# Fitting a nanobody to a Methanosarcina RNA-binding protein

A lysine juts from a helix of our target, an RNA-binding protein from Methanosarcina, offering a binder both a greasy stem and a charged tip. Here we follow a 123-residue nanobody designed against the surface around it. All structures and effects on binding are computed, and none has been tested at the bench.

The target sequence: MPIETYLIKVAETATALQVQGILKAVLGSGGRIEMVAGRTIIASLDSSSAEIVRKTQGVALAGGINFRGRKVPKIVKKVSDEKQAGS

The starting nanobody: DVQLVESGGGLVQAGGSLRLSCAASGFTTSRRLMYWGRQAPGKGREWVSGIFLSQGETYYASSVKGRFTISRDNAKNTLYLQMNNLKPEDTALYYCATIPIYSGGGVTILLYWGQGTQVTVSS

Predicted structure:
């Protein structure tokens, strides 16, 4: 199965435990987490692994994306409705 | 501010061992995925090993299972990677990364990673 880049949207209503489950599904299938911003995860997965991720609770969307031919700006800015206390 | 500082890299003979450290600061949640990745020259990034801090569950890439051990010291907020039986193909920049998961009005996730520490395994 070819490895492709997937965009995974975490549902607005997802719990922290469900997010951990999504990350476990990506890593447990041998995938890589390429980027994260807010509720968006960009991961490298084969299509069978992406199917498993798509069916994981808390996933609103998981679909293939193409980054070929263009630079994609890296977004490192924290996005939160709640500010983390402390350093 | 979130900071991740890797150390412990170096030059080692094949069959040797190294222990990498990642000092982490700026977090207040135990709901974090911490992991090691690596990148060899001219190759894509490879996921190596990870741990979910709240449960302690560990994961390993098949290429390192049985040779590498991930561990943590919660009191020092430090992640370790013990690398044994090193091979020339393990040569890479090793980086520590973390995904803290925040909640309380909506889930928010962010990815942070460090600058990396070089591991070079000679034959």
């Amino acid at each position: 199965m070819p490895i492709e880049t997937y965009l995974i949207k975490v549902a607005e209503t997802a719990t922290a435990l469900q997010v951990q489950g999504i990350l476990k599904a990506v890593l447990g299938s041998g995938g890589r987490i390429e980027m994260v911003a807010g509720r968006t995860i960009i991961a490298s997965l084969d299509s069978s692994s992406a199917e498993i991720v798509r069916k994981t609770q808390g996933v609103a969307l998981a679909g293939g994306i193409n980054f070929r031919g263009r630079k994609v700006p890296k977004i490192v800015k924290k996005v939160s409705d709640e500010k983390q206390a402390g350093s | 501010d979130v900071q991740l500082v890797e150390s412990g890299g170096g030059l080692v003979q094949a069959g040797g061992s190294l222990r990498l450290s990642c000092a982490a600061s700026g977090f207040t949640t135990s709901r974090r995925l911490m992991y090691w990745g690596r990148q060899a020259p001219g190759k894509g990034r490879e996921w190596v090993s990870g741990i979910f801090l709240s449960q302690g569950e560990t994961y390993y890439a098949s290429s390192v299972k049985g040779r590498f051990t991930i561990s943590r010291d919660n009191a020092k907020n430090t992640l370790y990677l013990q690398m044994n039986n090193l091979k020339p193909e393990d040569t890479a920049l090793y980086y520590c990364a973390t995904i803290p998961i925040y909640s309380g009005g909506g889930v928010t996730i962010l990815l942070y990673w460090g600058q990396g520490t070089q591991v070079t395994v000679s034959s």

Numbering runs sequentially along each chain, with no antibody scheme. The lysine is target K24, and the nanobody meets it with CDR2, one of its three binding loops. CDR3 covers the helix near target V19 and the strands carrying I33, V36 and I41. Each design is built on and compared with the best so far, the reference, and mutations carry forward only when a design takes over that role.

## The strand surface and the helix face

Binder L111, in CDR3, rests against target V36. True or false: L111Y makes the nanobody a weaker binder? True, predicted binding weakens, and the variant has no reliable placement on the target. Tyrosine may be too bulky for the space leucine occupies.

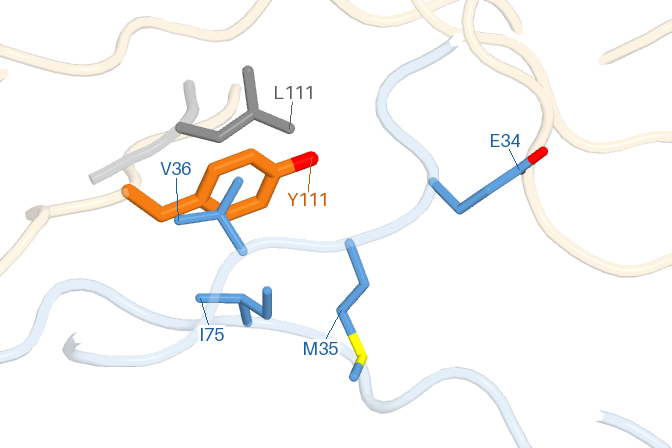
L111Y near target E34, M35 and V36, with the old side chain gray, the new one orange and target residues blue. In every panel, a dashed line is a polar contact in that particular model; a bond that most other predictions lack is treated as absent in the text.

Binder Q55, in CDR2, only grazes target L17, Q20 and K24. Is Q55Y an upgrade or a downgrade? A predicted downgrade, with no trustworthy bound arrangement. Such faint original contacts do little to explain it, though a rigid ring may fit less easily than flexible glutamine.

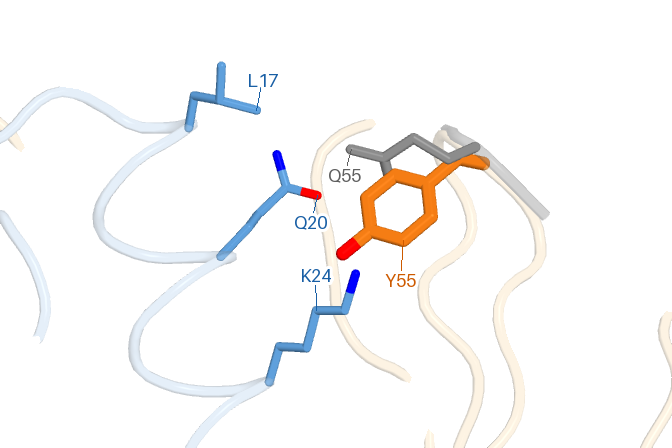
Q55Y beside target L17, Q20 and K24.

Binder F52, also in CDR2, lies across Q20, L23 and K24 of the target helix. Does F52L make this a weaker binder? Yes, it is predicted to be weaker, and its position becomes uncertain. Leucine is still hydrophobic, so the ring's broad, flat shape probably matters.

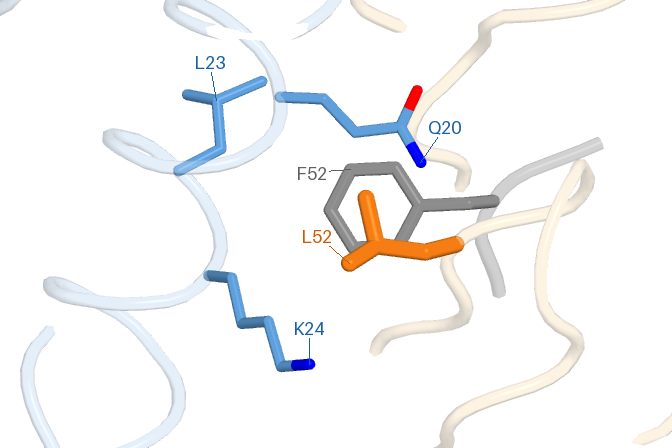
F52L with target Q20, L23 and K24.

Binder L110, in CDR3, brushes target V36 and G38. Does L110Y weaken or strengthen the association? Neither, in the prediction, so the reference stands. Y110 only skims V36, while the nanobody shifts, its Q55 hydrogen bonding to target Q20 and its E57 leaning on K24. Position 110 seems peripheral enough to accept a larger residue.

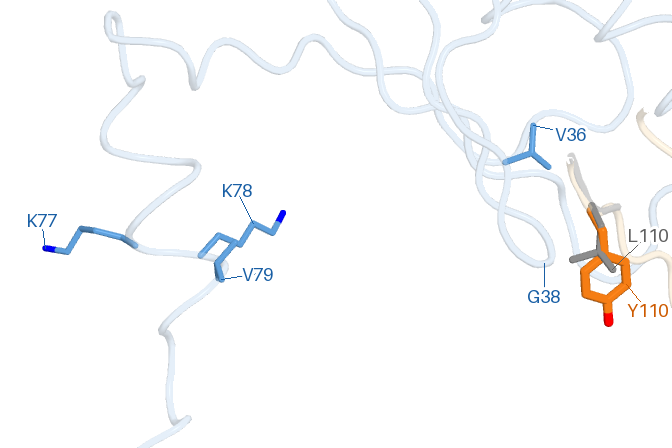
L110Y near target V36, G38 and K78.

Next door, binder I109 nestles among target V19, V36 and I41, with a backbone hydrogen bond to G38. True or false: I109H weakens binding? True, as modelled, and no dependable complex emerges. A polar ring is likely a poor match for this hydrocarbon patch.

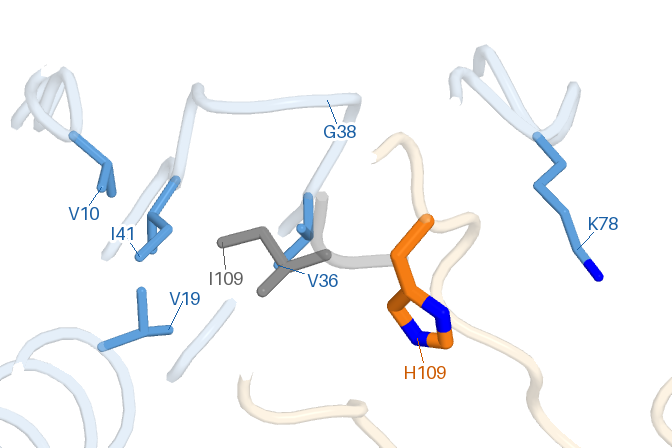
I109H laid onto the earlier design's pose, among target V19, V36, G38 and I41.

## Around target Q20, K24 and V36

Binder S54, in CDR2, hydrogen bonds to target Q20. Is S54D an upgrade or a downgrade? A predicted upgrade, and it becomes the reference. D54 keeps the bond, perhaps accepting it from the glutamine amide more effectively. Elsewhere, binder R31 and E57 settle against target L17 and K24, while binder I99 and L111 ease away from L23 and V36.

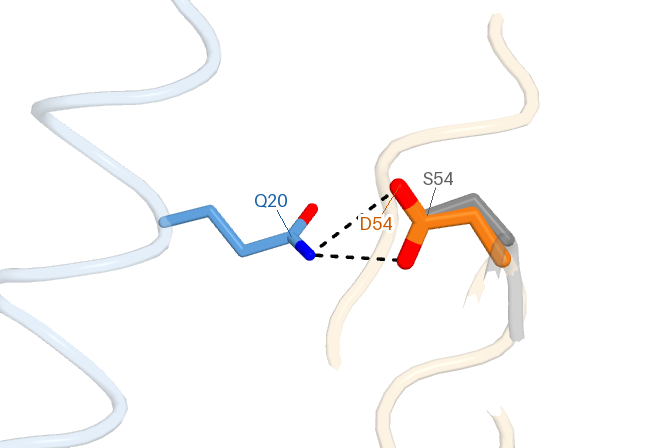
S54D beside target Q20.

Binder L111 now makes only glancing contact with target E34, V36 and K77. Does L111R make this a weaker binder? Yes, the prediction is weaker, with no clear docking position. Despite the nearby glutamate, arginine apparently finds no stable arrangement in this version of the nanobody.

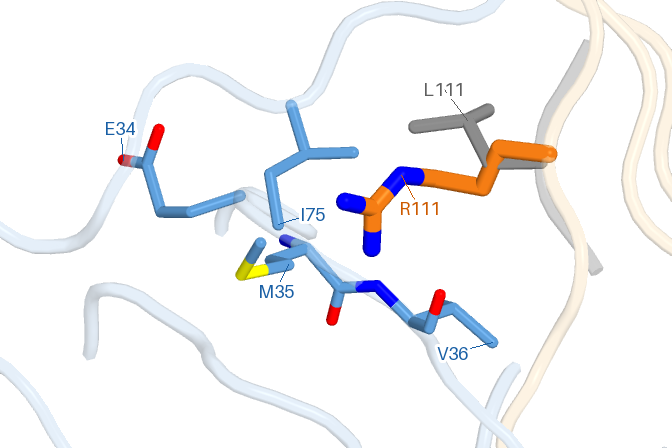
L111R laid onto the earlier design's pose, near target E34, M35 and V36.

Binder D54 holds the hydrogen bond to target Q20. Does D54L weaken or strengthen the association? It weakens the modelled association and leaves the placement in doubt. Unlike serine and aspartate, leucine has no side-chain group that can bond to Q20, which is the likely cost.

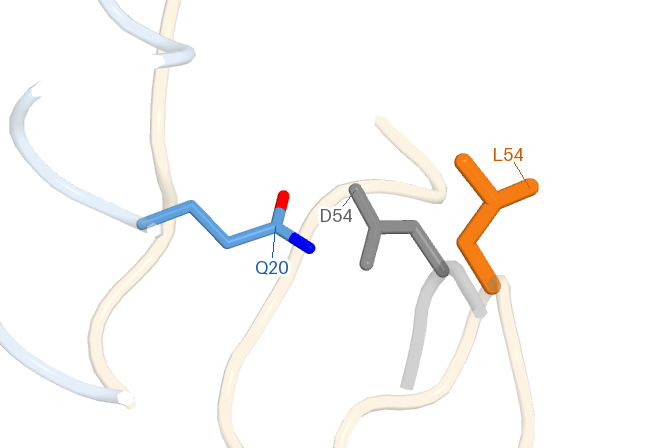
D54L beside target Q20.

Binder E57, in CDR2, lies against target K24 and forms a salt bridge with it, while P100, in CDR3, has no consistent target contact. True or false: E57D+P100A weakens binding? False, predicted binding becomes far stronger, and both mutations join the reference.

D57 keeps the same contacts, A100 still has no steady partner, and binder I109 adds packing against target G38. These contacts hardly explain so large a gain. A shorter acid might steady the salt bridge, or losing proline might let CDR3 relax, but neither mutation is tested alone.

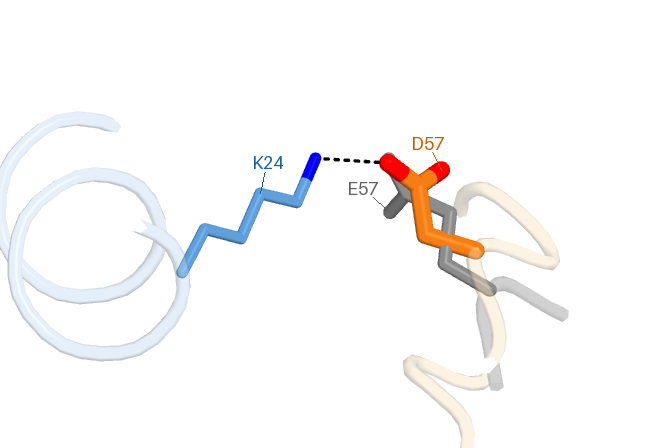
E57D beside target K24.

## The hydrophobic patch and its borders

In CDR3, binder I101 sits on target A16, V19 and Q20, and I109 on V19, V36, G38 and I41. Is I101V+I109F an upgrade or a downgrade? A large predicted downgrade, without a credible bound structure. Valine may leave a gap, phenylalanine may overfill the patch, or both.

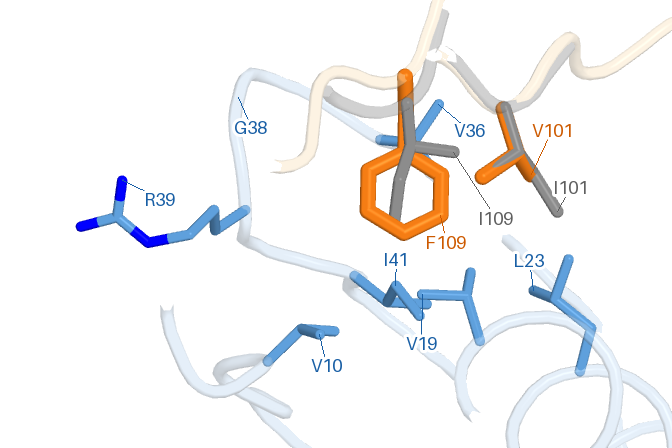
I101V+I109F among target V19, L23, V36 and I41.

Binder I109 combines that packing with its backbone bond to target G38. Does I109V, which trims away one carbon, make this a weaker binder? Yes, computed binding is weaker. V109 keeps the backbone bond and its contact with V36, but no longer packs against V19, G38 or I41. Isoleucine's extra reach appears to matter.

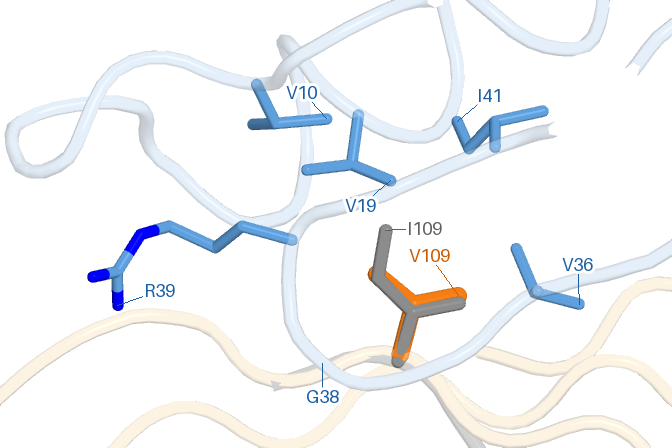
I109V among target V19, V36, G38 and I41.

Binder Y59, in CDR2, covers target K24, L27 and G28, while L111 just reaches V36. Does Y59Q+L111F weaken or strengthen the association? It greatly weakens it in the prediction. F111 does press against V36, and binder Q55 gains a bond to target Q20, but Q59 scarcely meets the helix and binder F52 loses target L27. Lost aromatic cover on the helix is a plausible cause, though the two mutations cannot be separated.

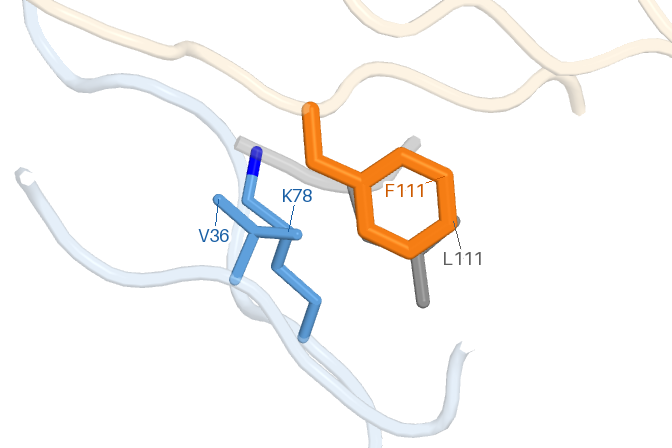
L111F near target V36 and K78.

In the reference, which carries S54D+E57D+P100A, binder L111 still only grazes target V36. True or false: L111R weakens binding on this background? False, it is predicted to bind more strongly, and this design becomes the reference.

R111 hydrogen bonds to the backbone of target I33 and E34, lies against E82 in a salt bridge, and makes a backbone bond with K83. Binder framework residues V2, Q3 and L4 also pick up A85 and G86 in the target's C-terminal tail, although binder R31 and L33 lose their packing on L17 and L23. The same mutation hurts before E57D+P100A is present, so that pair presumably helps arginine reach its partners.

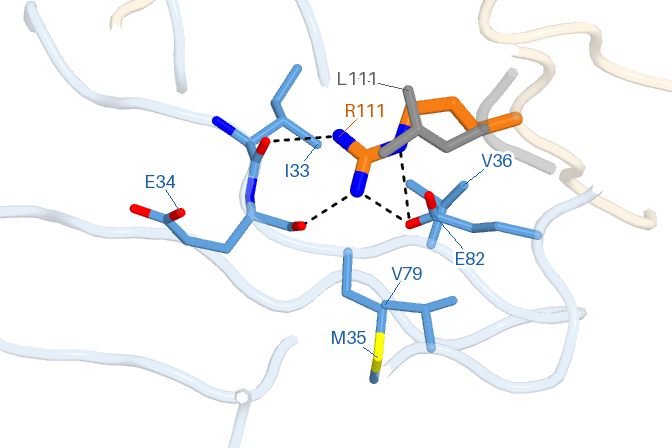
L111R with target I33, E34, V36 and E82.

## The helix, the strands and the tail

Binder F52 now spans target Q20, L23, K24 and L27. Is F52S an upgrade or a downgrade? A steep predicted downgrade. S52 retains only a faint touch on K24, and a new salt bridge from binder D54 to that lysine does not compensate. Together with F52L, this suggests that the helix needs a large, flat side chain here.

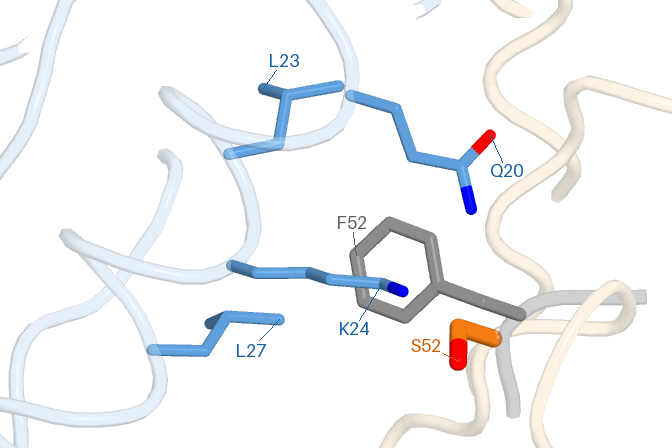
F52S with target Q20, L23, K24 and L27.

Binder R111 links the backbone of target I33 and E34 to E82 and K83 in the tail. Does R111K make this a weaker binder? Yes, modelled binding is weaker. K111 keeps only the bond to the E34 backbone, and binder W113 also loses target E82. Charge alone seems insufficient, probably because arginine's forked tip can donate hydrogen bonds across a wider span.

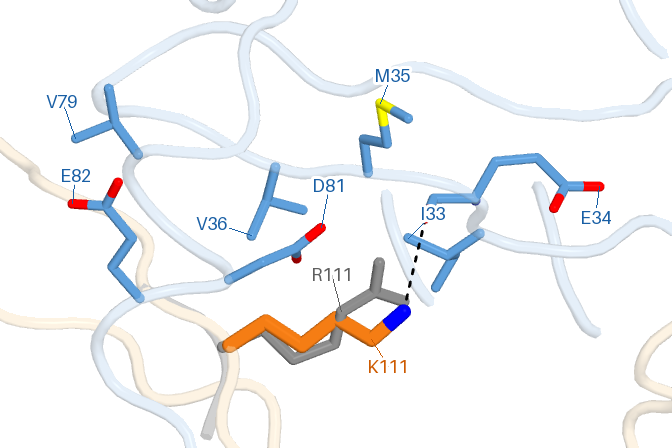
R111K near target I33, E34 and E82.

Binder I109 fills the patch around target V19, V36 and I41, while R111 ties strand to tail. Does I109V+R111F weaken or strengthen the association? It sharply weakens the predicted association. V109 again falls short of I41, F111 only skims E34 and V36, and the binder's N-terminal contacts with target A85 and G86 disappear. I109V is costly alone on an earlier reference, and losing arginine's bonds probably adds to that.

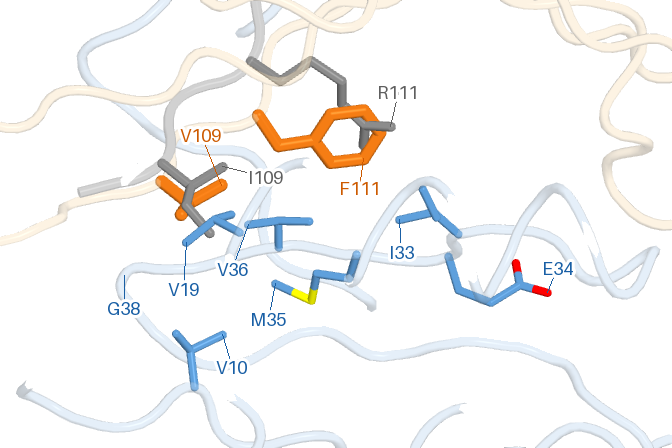
I109V+R111F with target V19, E34, V36 and G38.

Binder I101 rests on target A16, V19 and Q20, and Y112, at the end of CDR3, on K83. True or false: I101D+Y112R weakens binding? True, it is predicted to be far weaker, with no well-defined way to dock. Aspartate would bury a charge against a mostly nonpolar surface, and arginine could repel K83. Either could be responsible.

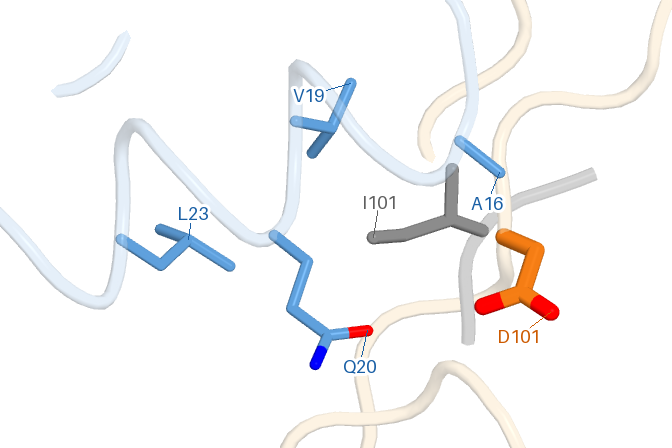
I101D near target A16, V19, Q20 and L23.

Binder I99, in CDR3, contacts target I33 and V36, while I101 meets A16, V19 and Q20. Is I99L+I101L an upgrade or a downgrade? A large computed downgrade. L99 keeps its partners and adds target L23, but L101 loses Q20. Binder V107 trades target R39 for T15 and A16, and I109 loses its packing on G38. Leucine and isoleucine are the same size, so altered branching at one or both positions may reseat the loop.

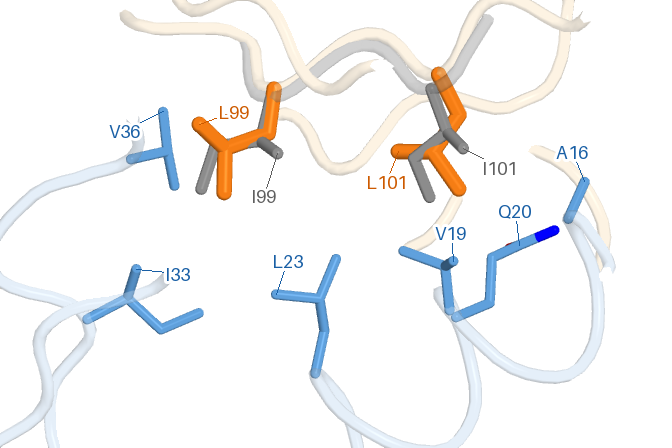
I99L+I101L among target A16, V19, L23, I33 and V36.

Binder R111 bonds to target I33, E34, E82 and K83. Does R111V make this a weaker binder? Yes, much weaker in the prediction. V111 sits against target V36, the nanobody shifts, and its V2, Q3 and L4 release the tail. As with phenylalanine, a nonpolar side chain here seems unable to hold the tail in place.

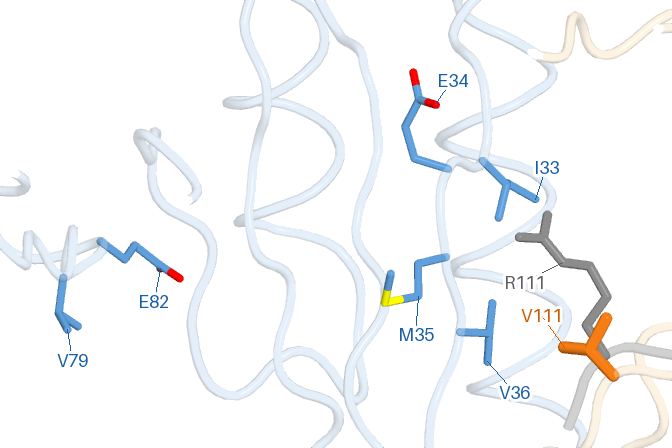
R111V near target I33, E34, V36 and E82.

## The whole interface

The best design overall carries S54D+E57D+P100A+L111R. It is predicted to bind far better than the start, and its interface is modelled with confidence.

Its sequence: DVQLVESGGGLVQAGGSLRLSCAASGFTTSRRLMYWGRQAPGKGREWVSGIFLDQGDTYYASSVKGRFTISRDNAKNTLYLQMNNLKPEDTALYYCATIAIYSGGGVTILRYWGQGTQVTVSS

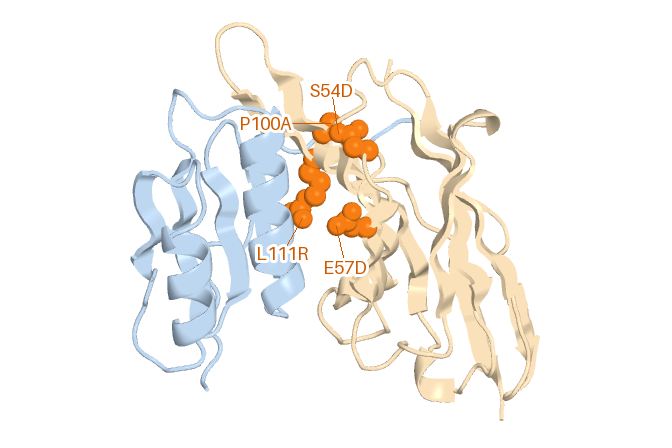
The whole final complex, with the target pale blue, the binder pale orange and side chains that differ from the start as orange spheres.

Along the target helix, the predictions favor aromatic cover from binder F52 and probably Y59, edged by short acids: D54 for target Q20 and D57 for K24. The support for D57 comes only in combination with A100. Between helix and strands, they favor isoleucine at binder 109 and, on the evidence of paired mutations, at 99 and 101. At binder 111 they favor arginine, joining the target's strand backbone to E82 in the tail, but only once E57D+P100A is in place.

Binder 110 tolerates tyrosine, but the core looks less forgiving. The predictions argue against shrinking F52, resizing the CDR3 isoleucines or making them polar, putting leucine at 54 or tyrosine at 55, and replacing an established R111, even with lysine.